# Mutating an antibody Fv against a Pseudomonas addiction module component

The target is an addiction module component from Pseudomonas.

Target sequence: MKSFKNLLTRAQEHRLCALDAWHQALDNCSLRRECPDAYHEELLRQADEMDRQGIVNWEEWRDLRVEADAAYMRAVAGGDYHDVANSVTSI

Starting Fv: VH: EVQLVQSGAEVKKPGSSVKVSCKASGYTFTDYYIHWVRQAPGQGLEWIGEILPFVGTTNYNQKFKDRATLTVDKSTSTAYMELSSLRSEDTAVYYCAREEVEDKKPILLDIWGQGTLVTVSS VL: DIQMTQSPSSVSASVGDRVTITCKASQGISNYLAWYQQKPGKSPKLLIYAAGNLQSGVPSRFSDSGSGTDFTLTISSLQPEDFATYFCQQYWSARPTFGGGTKVEIK

This is the structural model for those sequences.
């Protein structure tokens, strides 16, 4: 064993738990299918809460919101029709 | 040539609403966040919120969340800021500004509109 | 929200003077700070961000320093076009906040 004493601070644990919860919400396929608007709002809410708590910086917060927007756009696109200006941004 | 051109000055009564426009030109409107910032006479800058025109998602300063509404019209490349329930302390110059998008330069406002004076008086 | 305290509120200076403006954050913001210049009747102009990154077209007499909570903007040799108000802005969080401004006036 090279190292086994990498203890996380309480802040690092909080951050990891929050990010894990966000990814679980991203992967909530039933909510995405049943209520895409609620799915999107929950992802944004969690990202904004992590920013309010200071456990992510603006880059991480922006990445979470961009990914939430992209997932939402895929959910509401509904198939192969793509004439709405809801395309994923290239930020 | 990258420009943000705002609507003209307005005089409003307390309790009313104002809607300021910001027309963009010289760049791809839907790709850049638009921010709204105000400045009371002789005072500092106060951030109101941001909108990404492509999706229409917004992020507001909590102070304004219940009274400000940011919208866009993609067909005219125009952003709008509406502030309701106006009070005398809302008298300010209101700016729209485009966020710098060069890699790793977030929430830095590189292009500003000329400003719109909104005067709230009884 | 993160409060930005800027000082002095004004400074009187002559052309050629060295001017230093300070900005203090209510919490650590790493180096996520920007400086803006605003001339009377004009909109703000971005000068510097992230400690030492000058915006295109900004003269090298402008510099900044600091990290954490304490930051400075320095104008090494004040020019006539530098008489303006200067603002700091934090961009550590998704909700940017600005300092109250420092007016640089002709002595």
């Amino acid at each position: 064993m090279k190292s086994f004493k990498n203890l996380l601070t309480r802040a690092q644990e909080h951050r990891l738990c929050a990010l894990d919860a966000w990814h679980q919400a991203l992967d909530n396929c039933s909510l995405r299918r049943e209520c895409p608007d609620a799915y999107h709002e929950e992802l944004l809410r969690q990202a904004d809460e992590m920013d309010r708590q200071g456990i992510v910086n603006w880059e991480e917060w922006r990445d979470l919101r961009v990914e939430a927007d992209a997932a939402y756009m895929r959910a509401v696109a509904g198939g192969d029709y793509h004439d709405v200006a809801n395309s994923v941004t290239s930020i | 040539e990258v420009q943000l051109v705002q609507s003209g000055a307005e005089v409003k009564k307390p309790g009313s609403s104002v809607k300021v426009s910001c027309k963009a030109s010289g760049y791809t409107f839907t790709d850049y966040y638009i921010h709204w910032v105000r400045q009371a006479p002789g005072q500092g800058l106060e951030w109101i919120g941001e909108i990404l025109p492509f999706v229409g998602t917004t992020n507001y300063n909590q102070k304004f969340k219940d009274r400000a509404t940011l919208t866009v019209d993609k067909s005219t490349s125009t952003a709008y800021m509406e502030l309701s329930s106006l009070r005398s302390e809302d008298t300010a110059v209101y700016y729209c500004a485009r966020e710098e998008v060069e890699d790793k330069k977030p929430i830095l406002l590189d292009i500003w509109g000329q400003g719109t004076l909104v005067t709230v008086s009884s | 929200d993160i409060q930005m305290t800027q000082s002095p509120s004004s400074v009187s200076a002559s052309v050629g003077d060295r001017v230093t403006i300070t900005c203090k954050a209510s919490q650590g913001i790493s180096n996520y700070l920007a400086w803006y210049q605003q001339k009377p009747g004009k909109s703000p102009k971005l000068l510097i961000y992230a400690a030492g990154n000058l915006q295109s077209g900004v003269p090298s007499r402008f510099s900044d320093s600091g990290s954490g909570t304490d930051f400075t903007l320095t104008i090494s040799s004040l020019q006539p076009e530098d008489f303006a108000t200067y603002f700091c802005q934090q961009y550590w969080s998704a909700r940017p906040t600005f300092g109250g401004g420092t007016k640089v006036e002709i002595k």

Every structure and verdict here reflects how a prediction model sees the interface, and none comes from the lab.

## CDR-H2 and the helix around D69

Would H:L52Y, in the CDR-H2 loop, make the binder better? Probably, yes. (H: and L: mark the heavy and light chains, target residues have no prefix, and each chain is numbered sequentially.)

The leucine has no consistent contact with the target, while the longer tyrosine just reaches D69. Meanwhile, L:Y32 stops resting against W58. So faint a new contact hardly explains the gain, but this mutant becomes the baseline, the best design so far and the one we build on.

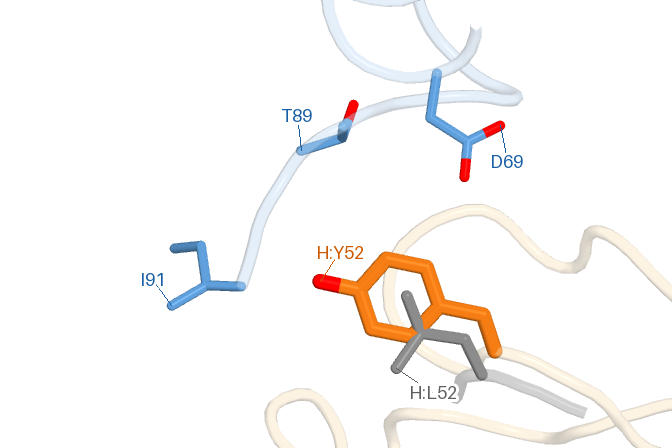
H:L52Y is shown with the old side chain in gray, the new one in orange, and target residues D69, T89 and I91 in blue. The close-ups each come from a single predicted structure, whose polar contacts are dashed; the discussion ignores those that don't recur across predictions.

Is H:T57K better, worse or a tie? The prediction is worse. Threonine hydrogen-bonds to D69. Lysine instead forms a salt bridge with D37, lies against H40 and Y72, and makes a backbone hydrogen bond to R65.

The binder also shifts, breaking the salt bridge from H:E50 to R62 and the hydrogen bonds from H:T58 to R65 and L:Y32 to E59. Accommodating the long side chain seems to cost more than it brings, so threonine stays.

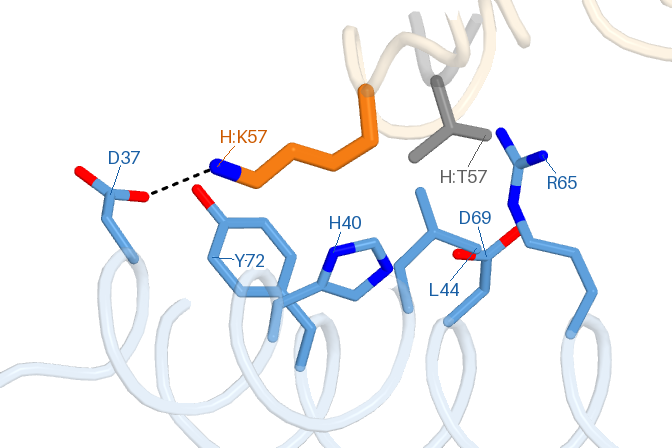
H:T57K is shown with target residues D37, H40, L44, R65, D69 and Y72.

What should we expect from H:F54L? Likely an improvement, and it joins the baseline. Phenylalanine sits against M73, whereas leucine finds no lasting partner. The new contacts appear in the light chain, where L:Y32 and L:Y91 settle against W58 and L:Y91 adds a backbone hydrogen bond to it. The benefit may therefore be indirect.

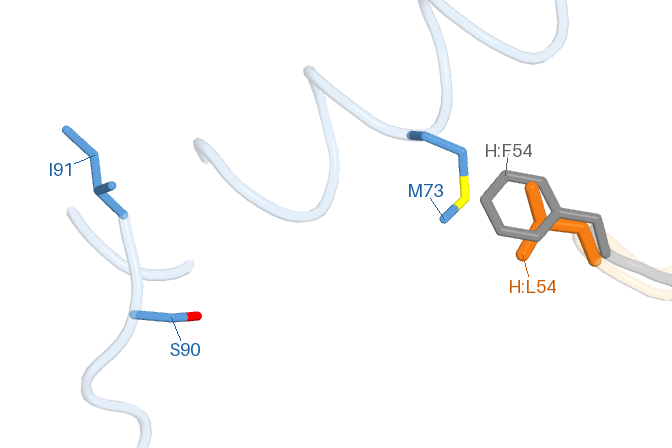
H:F54L appears with the target's M73, S90 and I91.

## The loops around W58 and W61

If H:T58Q/H:N59F/L:A94N were built, would it beat the baseline? Probably not; it is predicted to fall far short. H:Q58 keeps the backbone hydrogen bond to R65, and H:F59 adds D48 to the asparagine's contact with W61. L:N94 still touches W61 and hydrogen-bonds to D51, but lacks alanine's backbone bond and packing there.

Elsewhere, H:P106 gains contact with W58, while L:Y91 lets go of it and L:W92 leaves N57. A loosened light-chain grip could be responsible, though no single mutation can be blamed. None is kept.

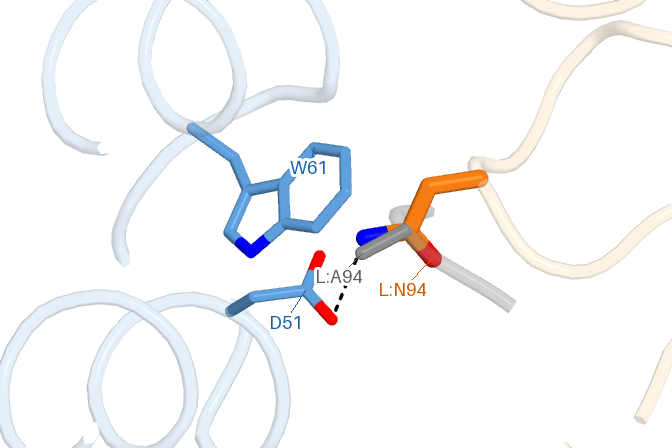
L:A94N is shown beside the target's D51 and W61.

Which way would binding move with H:T57S/H:P106G/L:Y32S? Upward, according to the prediction, and all three carry forward. H:S57 preserves the hydrogen bond to D69 but gives up threonine's contact with L44. H:G106 only grazes W58, as proline did. L:S32 also just grazes W58, losing the tyrosine's packing and its hydrogen bond to E59.

L:Y91 loses its backbone bond to W58, but H:K104 gains a salt bridge with D63. Perhaps a more flexible, less crowded CDR-H3 lets that lysine reach its partner, although the three contributions can't be separated.

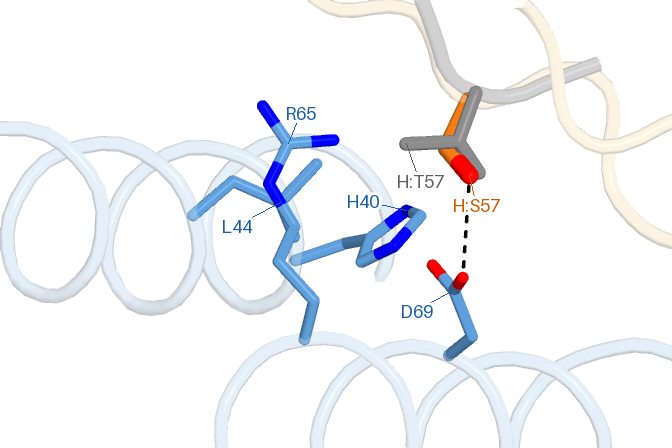
H:T57S sits among target residues H40, L44, R65 and D69.

Would H:N59Y improve the binder? Probably, yes, and it enters the baseline. Asparagine touches only W61. Tyrosine extends from CDR-H2 across D48, D51, W61 and R65, and hydrogen-bonds to D51. That chemistry seems well suited to a patch where a tryptophan lies among charged residues: the ring offers a broad packing surface, and the hydroxyl can donate a hydrogen bond to a carboxylate.

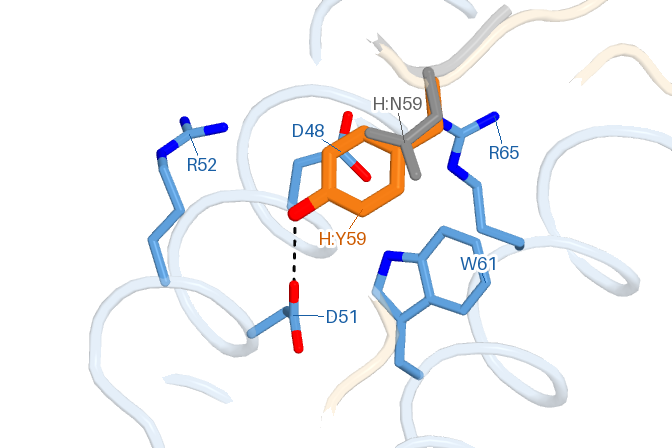
H:N59Y is drawn with target residues D48, D51, R52, W61 and R65.

## The heavy chain from D48 to M73

Does H:E99Q come out better, worse or tied? It is a predicted tie, so the baseline keeps glutamate. This CDR-H3 residue forms a salt bridge with R62, which the similarly shaped but neutral glutamine replaces with a hydrogen bond. A polar partner appears to be enough, perhaps because H:E50 still offers R62 a negative charge.

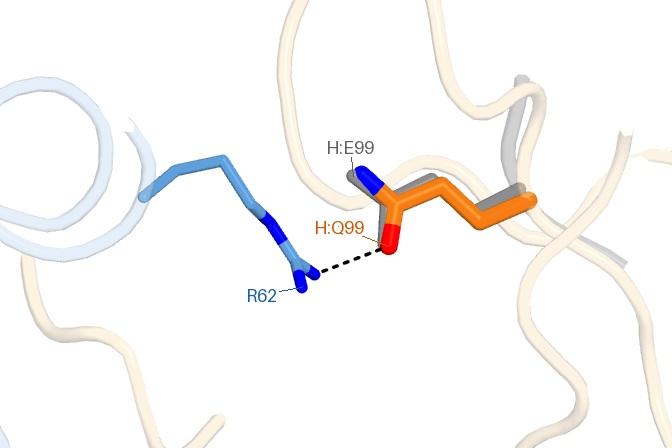
H:E99Q is shown next to the target's R62.

How is H:V55I/H:Y59N/H:D103F expected to compare with the baseline? It is likely far worse, and is set aside. Isoleucine covers the same D69, Y72 and M73 as valine, and neither residue at H:103 holds a contact with the target. Asparagine at H:59, however, retains only W61 from the tyrosine's broad footprint and drops the hydrogen bond to D51. That makes H:Y59N the main suspect, without clearing the other two.

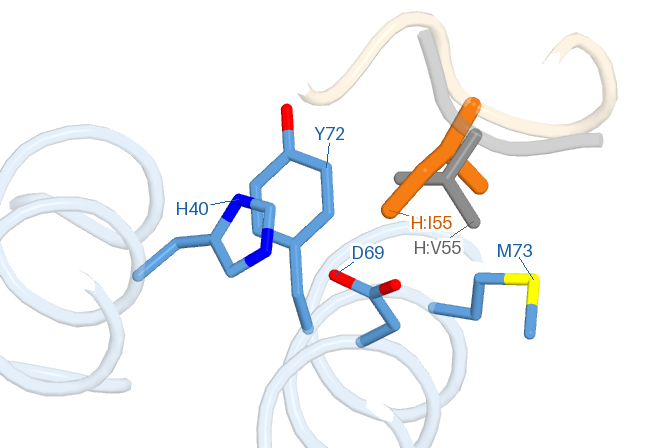
H:V55I appears with target residues H40, D69, Y72 and M73.

Would an Fv built with H:Y59E outperform the baseline? Probably not; its predicted binding is far worse. The tyrosine's packing and hydrogen bond disappear, and the glutamate puts a negative charge close to D48. Losing the ring and adding repulsion plausibly both hurt, so tyrosine remains.

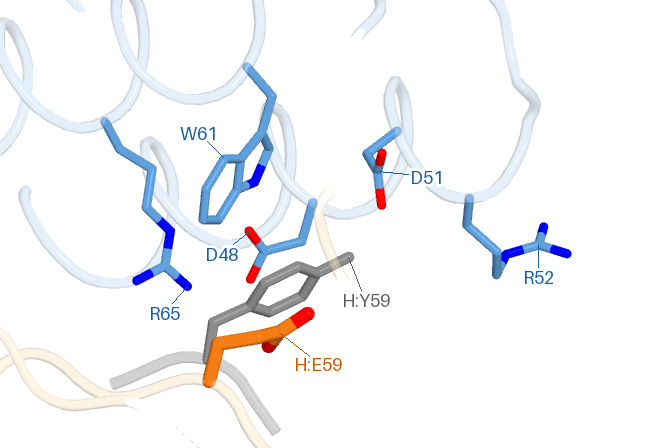
H:Y59E is shown with the target's D48, D51, R52, W61 and R65.

If the baseline acquired H:V55Y, where would binding go? Downward, the model predicts. Valine nestles against D69, Y72 and M73. Tyrosine keeps D69 and M73 but misses Y72, and nearby H:Y52, which rests against D69 in the baseline, loses that contact. A compact side chain seems to fit this spot better than a large ring, and valine is retained.

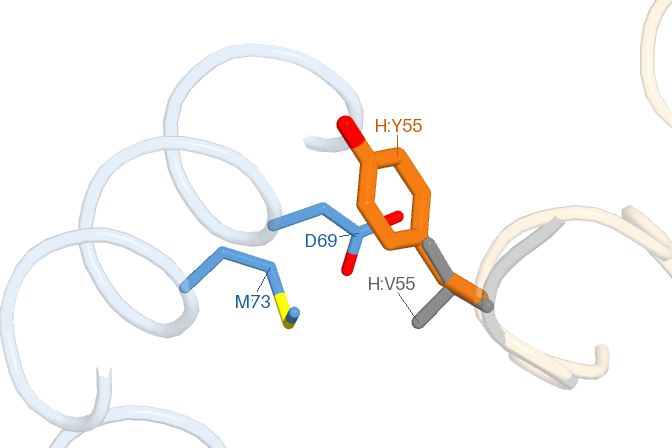
H:V55Y is shown with the target's D69 and M73, with the old binder laid onto the new pose.

Would H:E50F make a better binder? Probably not; it looks unchanged, and is not adopted. This CDR-H2 position trades its salt bridge with R62 for aromatic packing against W61, while H:Y33 picks up a hydrogen bond to R62. The new interactions may roughly repay the lost one, since the arginine still has polar partners.

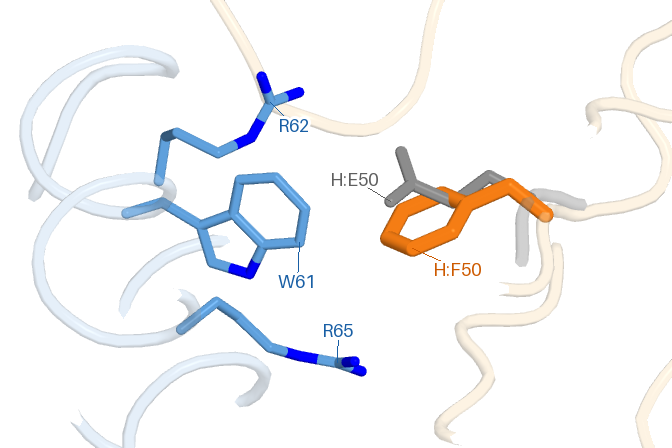
H:E50F appears alongside target residues W61, R62 and R65.

## The contacts at W58 and M73

Is H:G106P/H:I107V/L:S32Y better, worse or level? It is predicted to be worse, leaving the baseline as it is. Proline brushes W58 as glycine does, and valine maintains isoleucine's packing against it. L:Y32 goes well beyond serine's light touch, lying against N57 and W58 and hydrogen-bonding to E59.

Yet the salt bridge from H:K104 to D63 is gone. It appears when H:P106 and L:Y32 are replaced and vanishes when they return, suggesting that one or both get in its way.

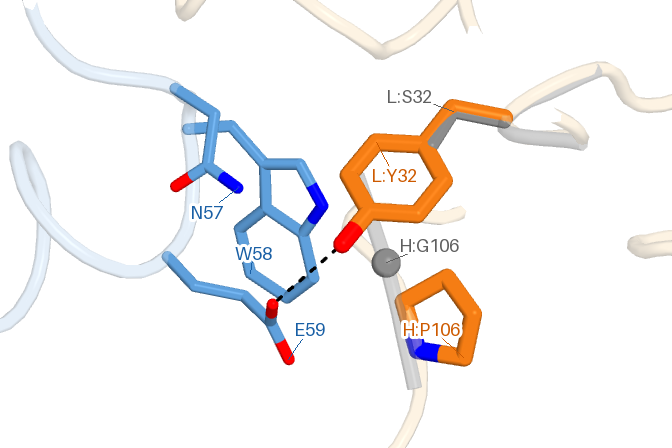
L:S32Y and H:G106P are drawn with the target's N57, W58 and E59.

What is the expected outcome of H:L54F? Likely comparable to the baseline, so leucine stays. In this background, both side chains lean on M73. The earlier advantage of leucine over phenylalanine does not show up here, which suggests that it depends on the surrounding residues.

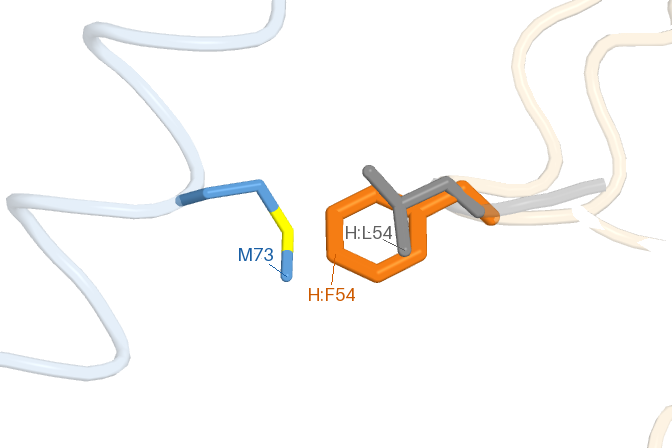
H:L54F is shown beside the target's M73.

## The patch around D48 and D51

Supposing H:Y59N/H:E99L/L:G52N were made, would it beat the baseline? Probably not; it trails far behind in the prediction and is dropped. H:N59 again holds only W61. H:L99 merely skims R62 where glutamate forms a salt bridge, and H:I107 loses contact with W58. Position L:52, in CDR-L2, has no stable contact before or after. Removing the tyrosine is a likely cause, though the nonpolar residue beside R62 may add to the damage.

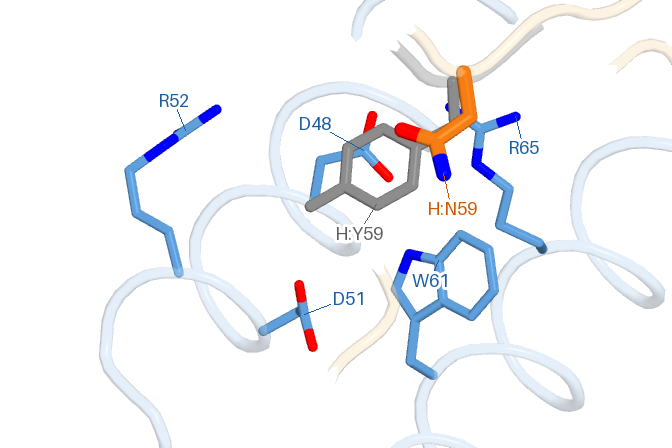
H:Y59N appears with target residues D48, D51, R52, W61 and R65.

In which direction would H:Y59D push binding? Sharply downward, by the model's estimate, so it is not kept. Aspartate still touches W61, but gives up the tyrosine's other contacts and sits close to the like-charged D48. The salt bridge from L:R95 to D51 also breaks, and H:Y52 comes away from D69. Together with the glutamate mutant, this suggests that the acidic patch tolerates an acid of either length poorly.

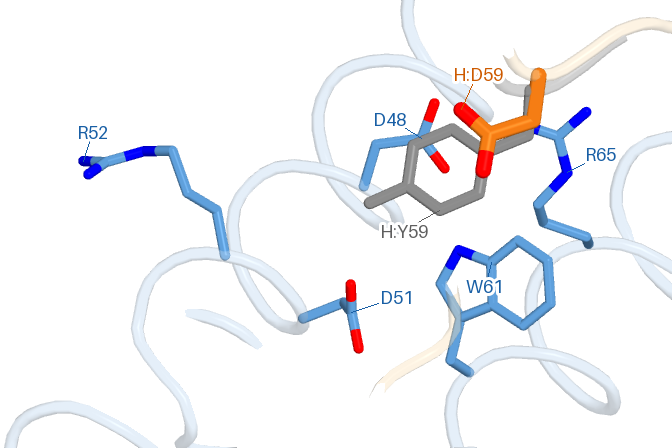
H:Y59D is drawn among the target's D48, D51, R52, W61 and R65.

## The heavy-chain loops beside W58 and Y72

Would H:G106D make the binder better? Probably not; it looks far worse, and glycine stays. Both residues make only glancing contact with W58, and L:Y91 even regains its backbone hydrogen bond there, so the contacts don't explain the drop. CDR-H3 may need glycine's backbone freedom, or an extra negative charge may be unwelcome near a helix carrying the target's E59 and D63.

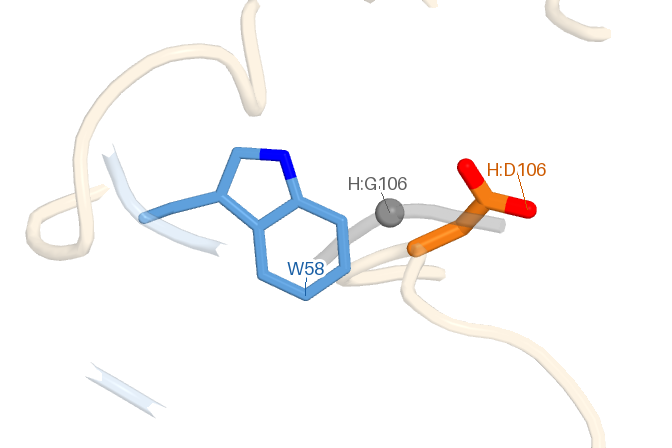
H:G106D is shown next to the target's W58.

Does H:V55R rank as better, worse or a tie? Worse, in the prediction, so valine holds its place. Like tyrosine at this position, arginine keeps D69 and M73, misses Y72, and costs H:Y52 its contact with D69. Two chemically different side chains producing the same pattern points toward size as the problem.

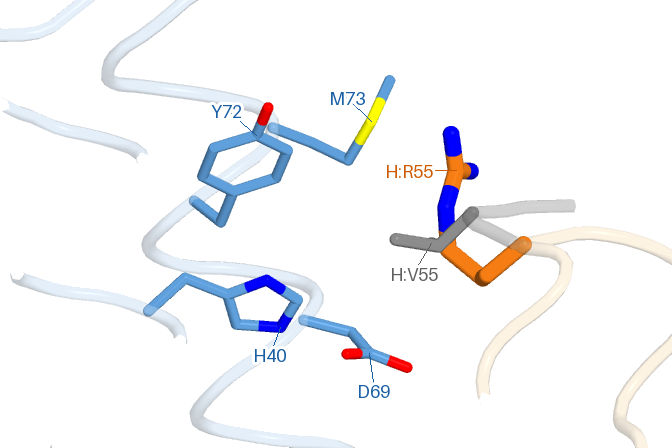
H:V55R appears with target residues H40, D69, Y72 and M73.

## The whole interface

The best design overall is H:L52Y/H:F54L/H:T57S/H:N59Y/H:P106G/L:Y32S. It is predicted to bind far better than the starting Fv, and its interface is modelled with confidence.

Its sequence: VH: EVQLVQSGAEVKKPGSSVKVSCKASGYTFTDYYIHWVRQAPGQGLEWIGEIYPLVGSTYYNQKFKDRATLTVDKSTSTAYMELSSLRSEDTAVYYCAREEVEDKKGILLDIWGQGTLVTVSS VL: DIQMTQSPSSVSASVGDRVTITCKASQGISNSLAWYQQKPGKSPKLLIYAAGNLQSGVPSRFSDSGSGTDFTLTISSLQPEDFATYFCQQYWSARPTFGGGTKVEIK

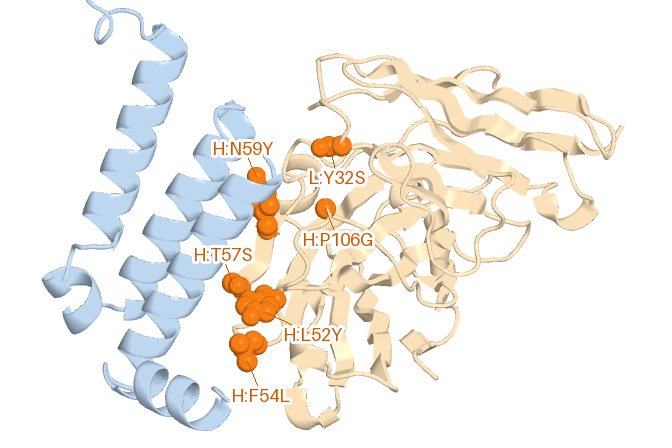
The final complex has the target in pale blue, the binder in pale orange, and the side chains that differ from the start as orange spheres.

The predictions most clearly favor tyrosine at H:59, spanning D48, D51, W61 and R65 and hydrogen-bonding to D51, which L:A94 and L:R95 also engage. Along D69, Y72 and M73, they favor tyrosine at H:52, compact valine at H:55 and a small hydroxyl-bearing residue at H:57. Either leucine or phenylalanine serves at H:54 in the final background.

R62 appears to want polar partners, although either H:E50 or H:E99 can give up its salt bridge when a hydrogen bond takes over. W58 is held by the hydrophobic and aromatic side chains of H:I107, L:Y91 and L:W92. Beside it, the predictions prefer glycine at H:106 together with serine at L:32, a pairing that accompanies the salt bridge from H:K104 to D63.

They argue against acids at H:59, aspartate at H:106, large side chains at H:55 and lysine at H:57. On this target, a new contact needs to be weighed against whatever it displaces elsewhere in the interface.